# Shaping a minibinder against the Neck protein

The target is the Neck protein.

Target sequence: MAENTIWLDWLNQAKTTGNLLLKTDPNNAGAVELLKIEQSGAAYFFDQFTRSWTPLLSLNDPVNAKYEEYPKKEVVVGTFVKIPSNLEAVYEVTEVNKEGEYVVFVHLKRLSKTKPEEVSVMYNMIPLLIEVEKAEADRILRDELWESIGRHYDEENKAALYTSGDIILHKTQGMGELLDNFNVTTDGVTAPFNQADNIIKIEDVAKLVTPATDRFDKKLSELENK

Starting minibinder: MIKFEEIKNLEDAKEILNEIEEEDIEEELDELSIEELEELLEMFESYNKKGGFSVLSKKAFENSFEVVRLLRKKLKERR

Structure prediction before any mutation:
Amino acid sequence: MAENTIWLDWLNQAKTTGNLLLKTDPNNAGAVELLKIEQSGAAYFFDQFTRSWTPLLSLNDPVNAKYEEYPKKEVVVGTFVKIPSNLEAVYEVTEVNKEGEYVVFVHLKRLSKTKPEEVSVMYNMIPLLIEVEKAEADRILRDELWESIGRHYDEENKAALYTSGDIILHKTQGMGELLDNFNVTTDGVTAPFNQADNIIKIEDVAKLVTPATDRFDKKLSELENK
Amino acid sequence: MIKFEEIKNLEDAKEILNEIEEEDIEEELDELSIEELEELLEMFESYNKKGGFSVLSKKAFENSFEVVRLLRKKLKERR
Repeated sequence: MAENTIWLDWLNQAKTTGNLLLKTDPNNAGAVELLKIEQSGAAYFFDQFTRSWTPLLSLNDPVNAKYEEYPKKEVVVGTFVKIPSNLEAVYEVTEVNKEGEYVVFVHLKRLSKTKPEEVSVMYNMIPLLIEVEKAEADRILRDELWESIGRHYDEENKAALYTSGDIILHKTQGMGELLDNFNVTTDGVTAPFNQADNIIKIEDVAKLVTPATDRFDKKLSELENK
Repeated sequence: MIKFEEIKNLEDAKEILNEIEEEDIEEELDELSIEELEELLEMFESYNKKGGFSVLSKKAFENSFEVVRLLRKKLKERR
């Protein structure tokens, strides 16, 4: 008796509070219905294809389903998220669609100039979105900018990859500009320095003084203002 | 690009939704018999019920709306 009435208790709670319900198939966690029960007793499900509430004609296997309150997860335009199914991509939230306080679906834009992507995420994935701090999003954009000019940022060593046009401080030879043509030998990596005939070992560079990209950052900013 | 009658699984459904142009949807659906339209609608509704459409490209998301809207409309008209 009590086991057969648990689902009715959930519907009654939603009716009296106005909260939305998630009804999950216990054998398929992806099979989730979003339910709204009005105080009159009228019941609706959210139809993804119409993006609207459709009268609920019947519940499939209500006794065996899992019920829970749909969370009031905060999703804000201009913030950043990951989707669990693709953790290598970070997205900016570009649109949020709500029912009252509840976020029901969102539109996302991937933070990438080389792999542009726009996706839409429905209610059954929204509670699983992973918040990304702005600092991480900024690092992703920074790394992509560095990659676009043939560089890699070494996060572990807090150092940029050296490349042509960099001004560096050599441990014994002073300041100078790195030129093209890196060589790898058993004794390490070497590069032309200042002039074509002056060859140094990269291990003897004390620090990066002026990255060649300083002019690139200015140029990129000018293009973005077009 | 695969055609609507060639869809065998969820991945095929997502592929055509992501690739088809909006202006071609109705023309492609008009080539199908009433039985094929019924099977297609049931297939899309089944995939959706199983959570298969919880994340879509924006193009596929918009096309899924138009495809299902047209399927329901054409089936209502042909009865």

Every structure and binding outcome here is computed rather than measured.

## 1. E45->M/K50->E/S54->H

Binder E45 grazes target F49, K50 brushes target N28, G30 and A31, and S54 shares a backbone hydrogen bond with target M122. Computed binding goes down sharply from the starting design, which remains the reference. The mutant has no reliable docked position, so contacts cannot reveal which mutation is responsible.

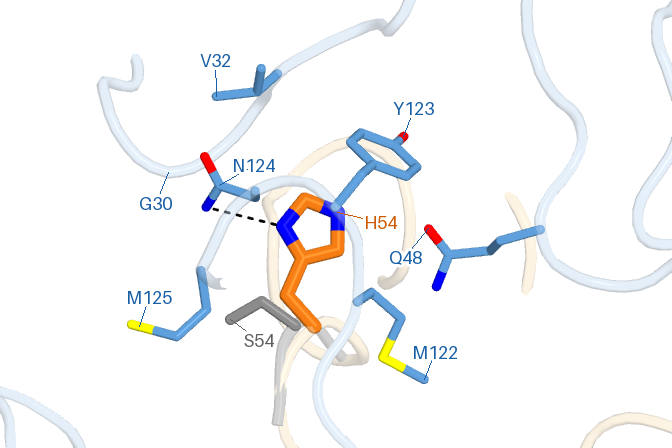
S54->H near target Q48, M122 and N124, with the old side chain gray, the new one orange and target residues blue. The close-ups each come from a single predicted structure, whose polar contacts are dashed; only those that persist from model to model count as bonds in the text.

## 2. F61->T/V68->L

In binder helix 4, F61 rests against target R51, F105, H107, S120 and M122, while V68 meets target F49. The pair is predicted to destabilize the complex greatly, leaving its geometry uncertain. Small, polar threonine probably cannot fill the ring's space, although leucine may contribute.

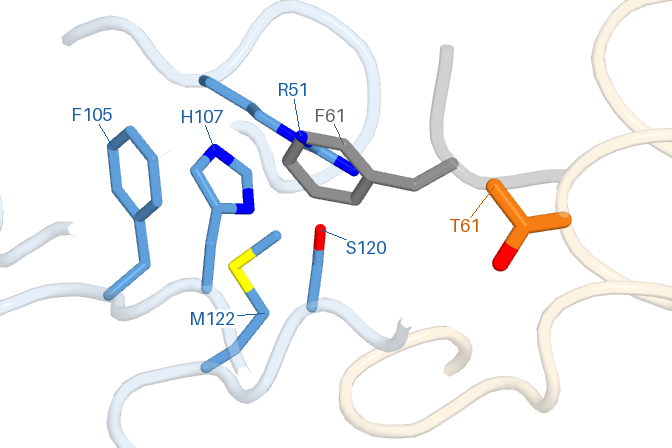
F61->T among target R51, F105, H107 and M122.

## 3. N48->A/K58->R

Binder N48, in helix 3, touches target Q48 and F49; K58, in helix 4, forms a salt bridge and backbone hydrogen bond with target E118. Computed binding goes up, and this mutant becomes the reference.

Alanine keeps the same neighbors. Arginine retains the backbone bond, bridges to target E95 instead and lies against target H107. Its broad, flat charged group may suit this patch, though neither mutation is tested alone.

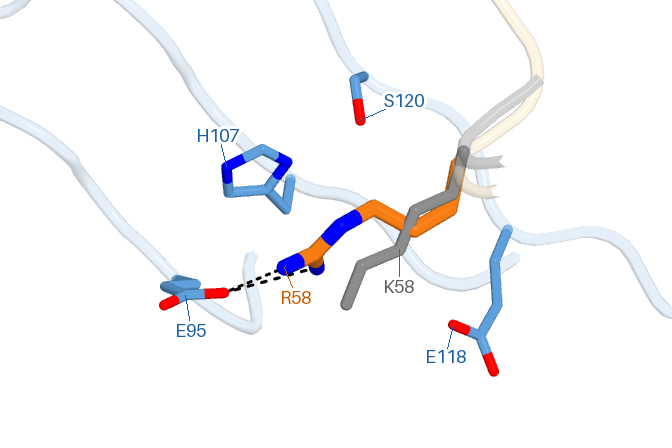
K58->R beside target E95, H107 and E118.

## 4. A48->Y/G51->L/F53->H

Binder A48 contacts target Q48 and F49. In the following loop, G51 bonds to the backbone of target G30, and F53 leans on target F49. Computed binding falls steeply, and no dependable arrangement emerges. Enlarging two small residues may crowd the interface.

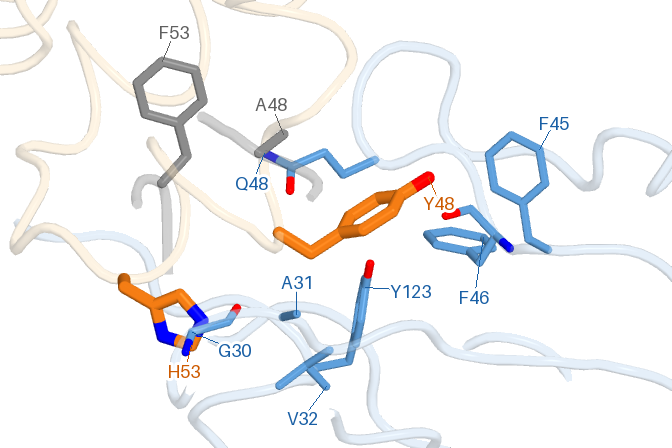
F53->H and A48->Y overlaid on the reference pose, near target G30, V32 and Q48.

## 5. L56->H/F65->V

On the binder's strand, L56 pairs with the backbone of target S120 and touches target M122. F65, in helix 4, contacts target Q48, F49, R51 and F105. These mutations are predicted to destabilize the complex severely. Docking becomes uncertain, plausibly because both remove hydrophobic surface.

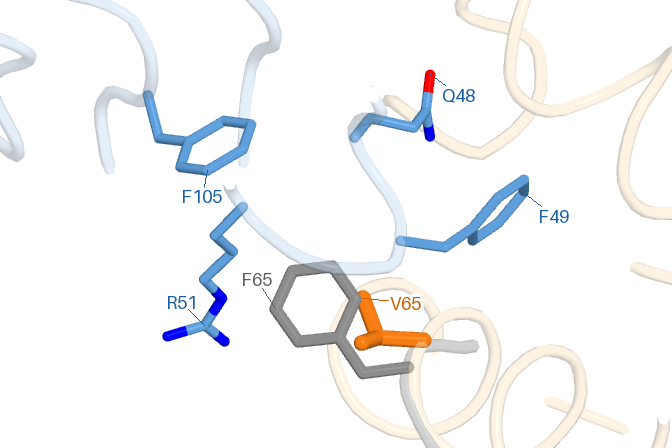
F65->V placed on the reference pose, with target F49, R51 and F105.

## 6. R58->N/S64->A/V68->F

Binder R58 engages target E95, H107 and E118, while S64 and V68, farther along the helix, meet target F49. Computed binding drops far below the reference, with no trustworthy placement. Asparagine lacks arginine's reach and charge, and phenylalanine may be too bulky; either could matter.

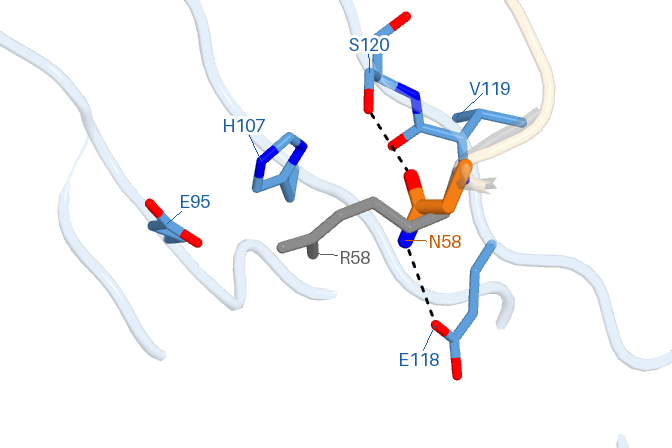
R58->N facing target E95, H107 and E118.

## 7. L56->P/F61->E

Binder L56 hydrogen-bonds to the backbone of target S120, and F61 sits against target F105, H107, S120 and M122. The prediction is a heavily destabilized complex with no settled geometry. Proline has no amide hydrogen and may disrupt strand pairing, while glutamate would bring charge into a largely nonpolar site.

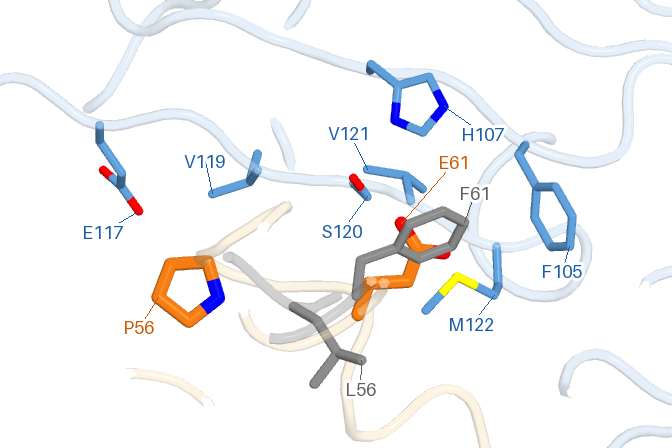
F61->E and L56->P superimposed on the reference pose, near target F105, S120 and M122.

## 8. I34->L/S64->W/F65->R

Binder I34, in helix 3, has no lasting target contact. S64 touches target F49, and F65 spans target Q48, F49, R51 and F105. Computed binding goes down by a wide margin.

Tryptophan reaches target Q48, F49 and M122. Arginine hydrogen-bonds to the backbone of target F49, but loses the contact with target F105 and lies near positively charged target R51. Repulsion there may outweigh the gains, and binder R58 also loses its bridge to target E95.

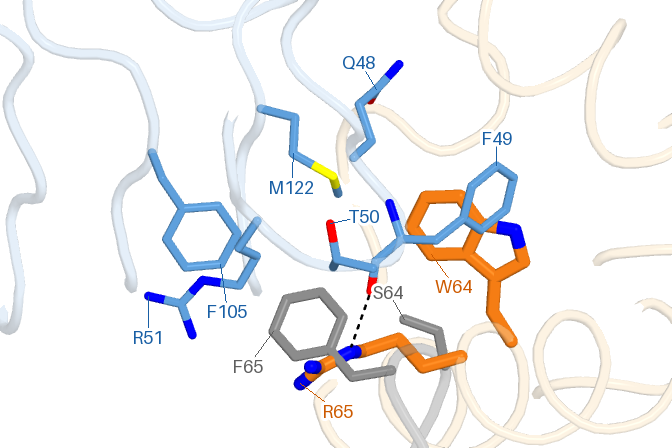
F65->R and S64->W around target F49, R51, F105 and M122.

## 9. F53->Y/F65->V

Both binder rings touch target F49, and F65 also reaches target Q48, R51 and F105. Replacing them is predicted to destabilize the complex strongly, and the binder cannot be placed reliably. Mutant 5 shares F65->V, which suggests that valine is too small here without isolating its effect.

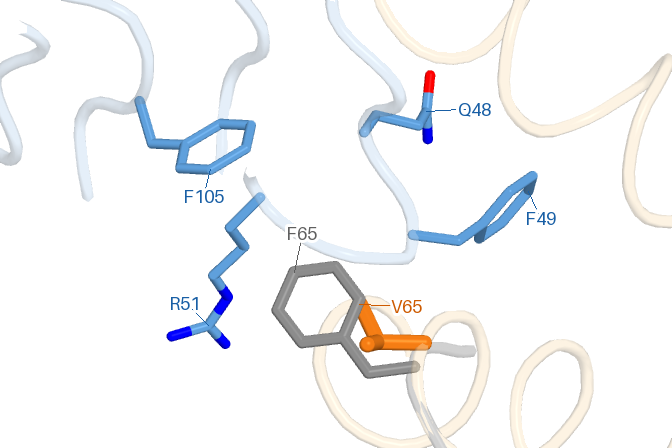
F65->V mapped onto the reference pose, beside target Q48, F49 and F105.

## 10. R72->K

Binder R72, in helix 4, forms a salt bridge with target D47. With lysine, computed binding goes down. The new side chain only skims target D47 and T50. Since charge is conserved, the bridge probably depends on arginine's length or hydrogen-bonding geometry.

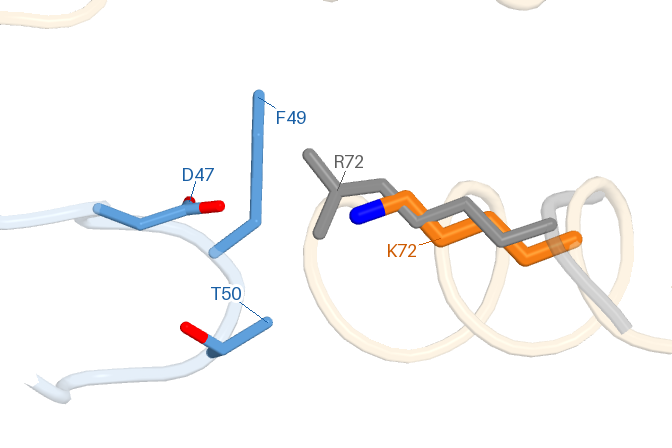
R72->K near target D47, F49 and T50.

## 11. F44->L

Binder F44, in helix 3, makes only glancing contact with target F49. The mutation is predicted to stabilize the complex and joins the reference. Leucine's contact is just as marginal, so the interface does not explain the gain.

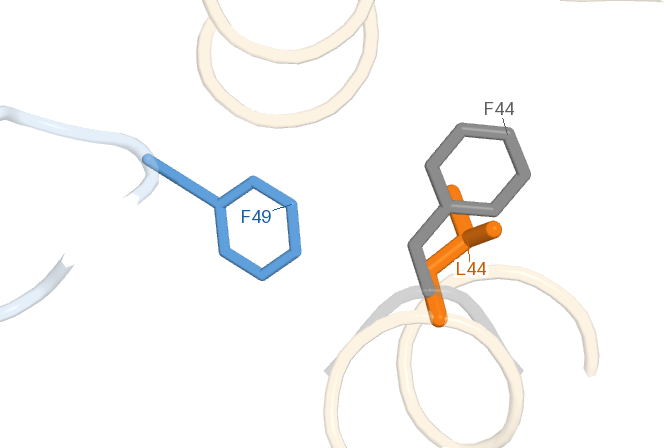
F44->L next to target F49.

## 12. A48->R/R58->L

Binder A48 lies against target Q48 and F49, and R58 contacts target E95, H107 and E118. Computed binding plunges, and no credible docking results. Leucine cannot form a salt bridge, a likely cost, though the arginine replacing alanine may also interfere.

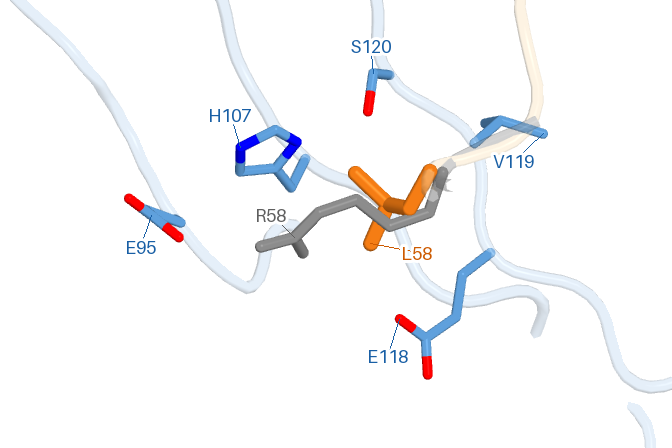
R58->L laid over the reference pose, with target E95, H107 and E118.

## 13. G51->P/S64->L/R69->K

Binder G51 shares a backbone hydrogen bond with target G30, S64 touches target F49, and R69, in helix 4, has no persistent target partner. Together the mutations are predicted to stabilize the complex, and all three enter the reference.

Proline gives up the backbone bond, leucine stays against target F49, and K69 remains unengaged. Binder K49 gains a salt bridge with target E33 and K50 settles against target A31, while F53 and F61 lose contact with target F49 and R51, respectively. Proline may reshape the loop helpfully and leucine may better suit an aromatic neighbor, but their effects cannot be separated.

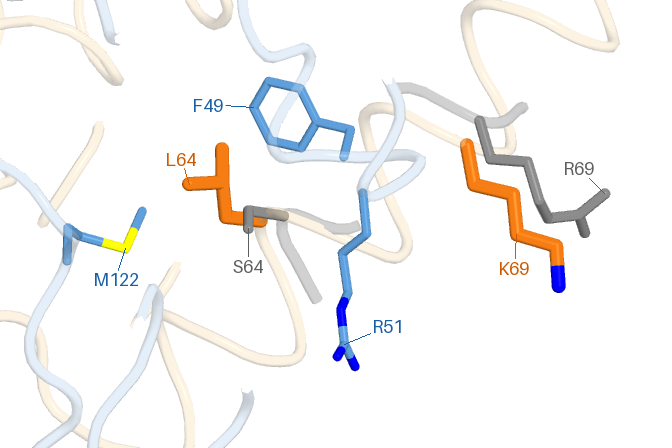
S64->L and R69->K with target F49, R51 and M122.

## 14. K50->L/F53->W/L64->I

In the binder's loop, K50 contacts target A29 and A31, and F53 grazes target M122; helical L64 meets target F49. Computed binding goes down.

L50 keeps only target A31, tryptophan makes little contact, and isoleucine still meets target F49. Despite some gains elsewhere, binder F65 loses target Q48 and F105, and R72 loses target F49, suggesting that helix 4 sits less favorably.

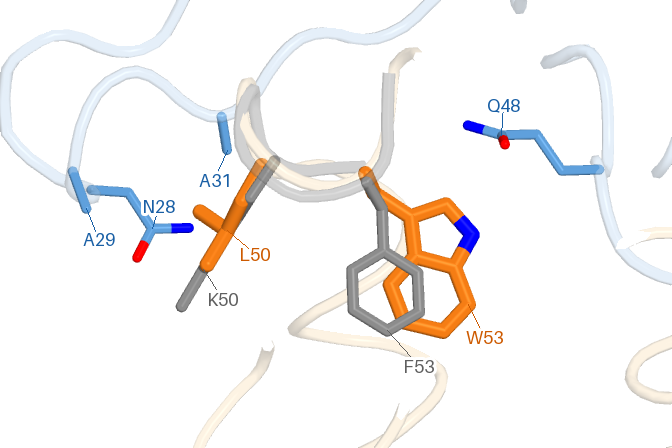
K50->L and F53->W near target A29, A31 and Q48.

## 15. A48->K/S54->E/R58->K

Binder A48 contacts target Q48 and F49, S54 meets target M122 and M125, and R58 engages target E95, H107 and E118. The combination is predicted to destabilize the complex markedly.

K48 adds a salt bridge to target D47, and E54 adds contact with target N124. K58 bridges to target E118 but abandons target E95 and H107, while binder F65 loses target Q48 and F105. These losses may dominate, consistent with the preference for arginine suggested by mutant 3.

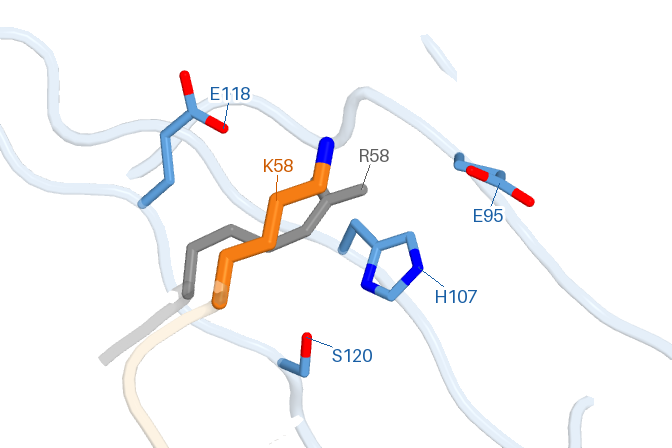
R58->K alongside target E95, H107 and E118.

## 16. L56->Q/F61->L/R72->Y

Binder L56 pairs with target S120, F61 nestles against target F105, H107, S120 and M122, and R72 contacts target D47 and F49. Computed binding goes down sharply, leaving the binder's position unresolved. Losing both an aromatic ring and a salt bridge is a plausible cause, though glutamine may contribute.

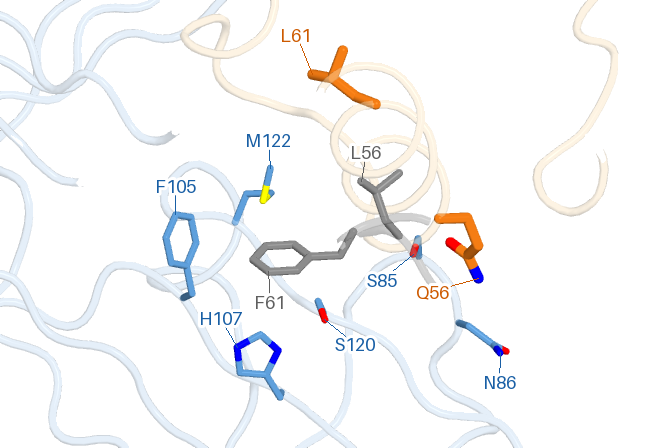
F61->L and L56->Q overlaid on the reference pose, near target F105, H107 and M122.

## The final design and what the target wants

Mutant 13 is the best overall, with predicted binding far above the start. It carries F44->L/N48->A/G51->P/K58->R/S64->L/R69->K.

Final sequence: MIKFEEIKNLEDAKEILNEIEEEDIEEELDELSIEELEELLEMLESYAKKPGFSVLSRKAFENLFEVVKLLRKKLKERR

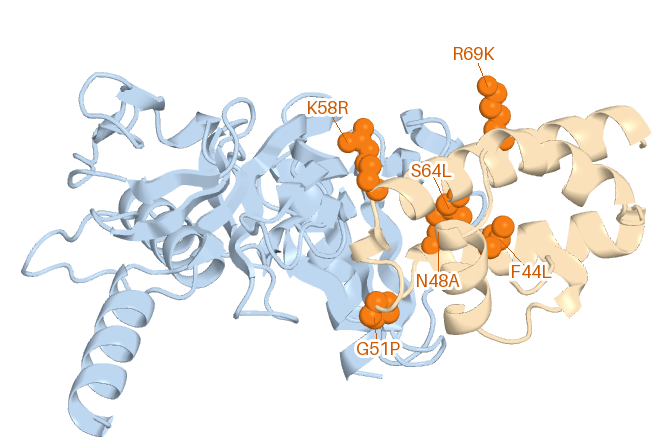
The final complex, with the target pale blue, the binder pale orange and side chains changed from the start as orange spheres.

The predictions favor a hydrophobic face on binder helix 4. L64, F65 and V68 gather around target F49, while F61 covers target F105, H107 and M122. Phenylalanine appears preferred at binder positions 61 and 65, although every replacement comes with other mutations.

Arginines flank this face, with binder R58 reaching target E95 and R72 reaching target D47; binder K49 adds a bridge to target E33. Binder S54, L56 and R58 pair with the backbone of target M122, S120 and E118, and nonpolar V55 rests on target I83, V119 and M125. In helix 3, the predictions favor leucine at 44 and, less certainly, alanine at 48.

They argue against lysine at binder position 72 and, on the evidence of combined mutations, against proline in the strand, small or charged replacements for F61 and F65, bulky residues at 48, and giving up R58.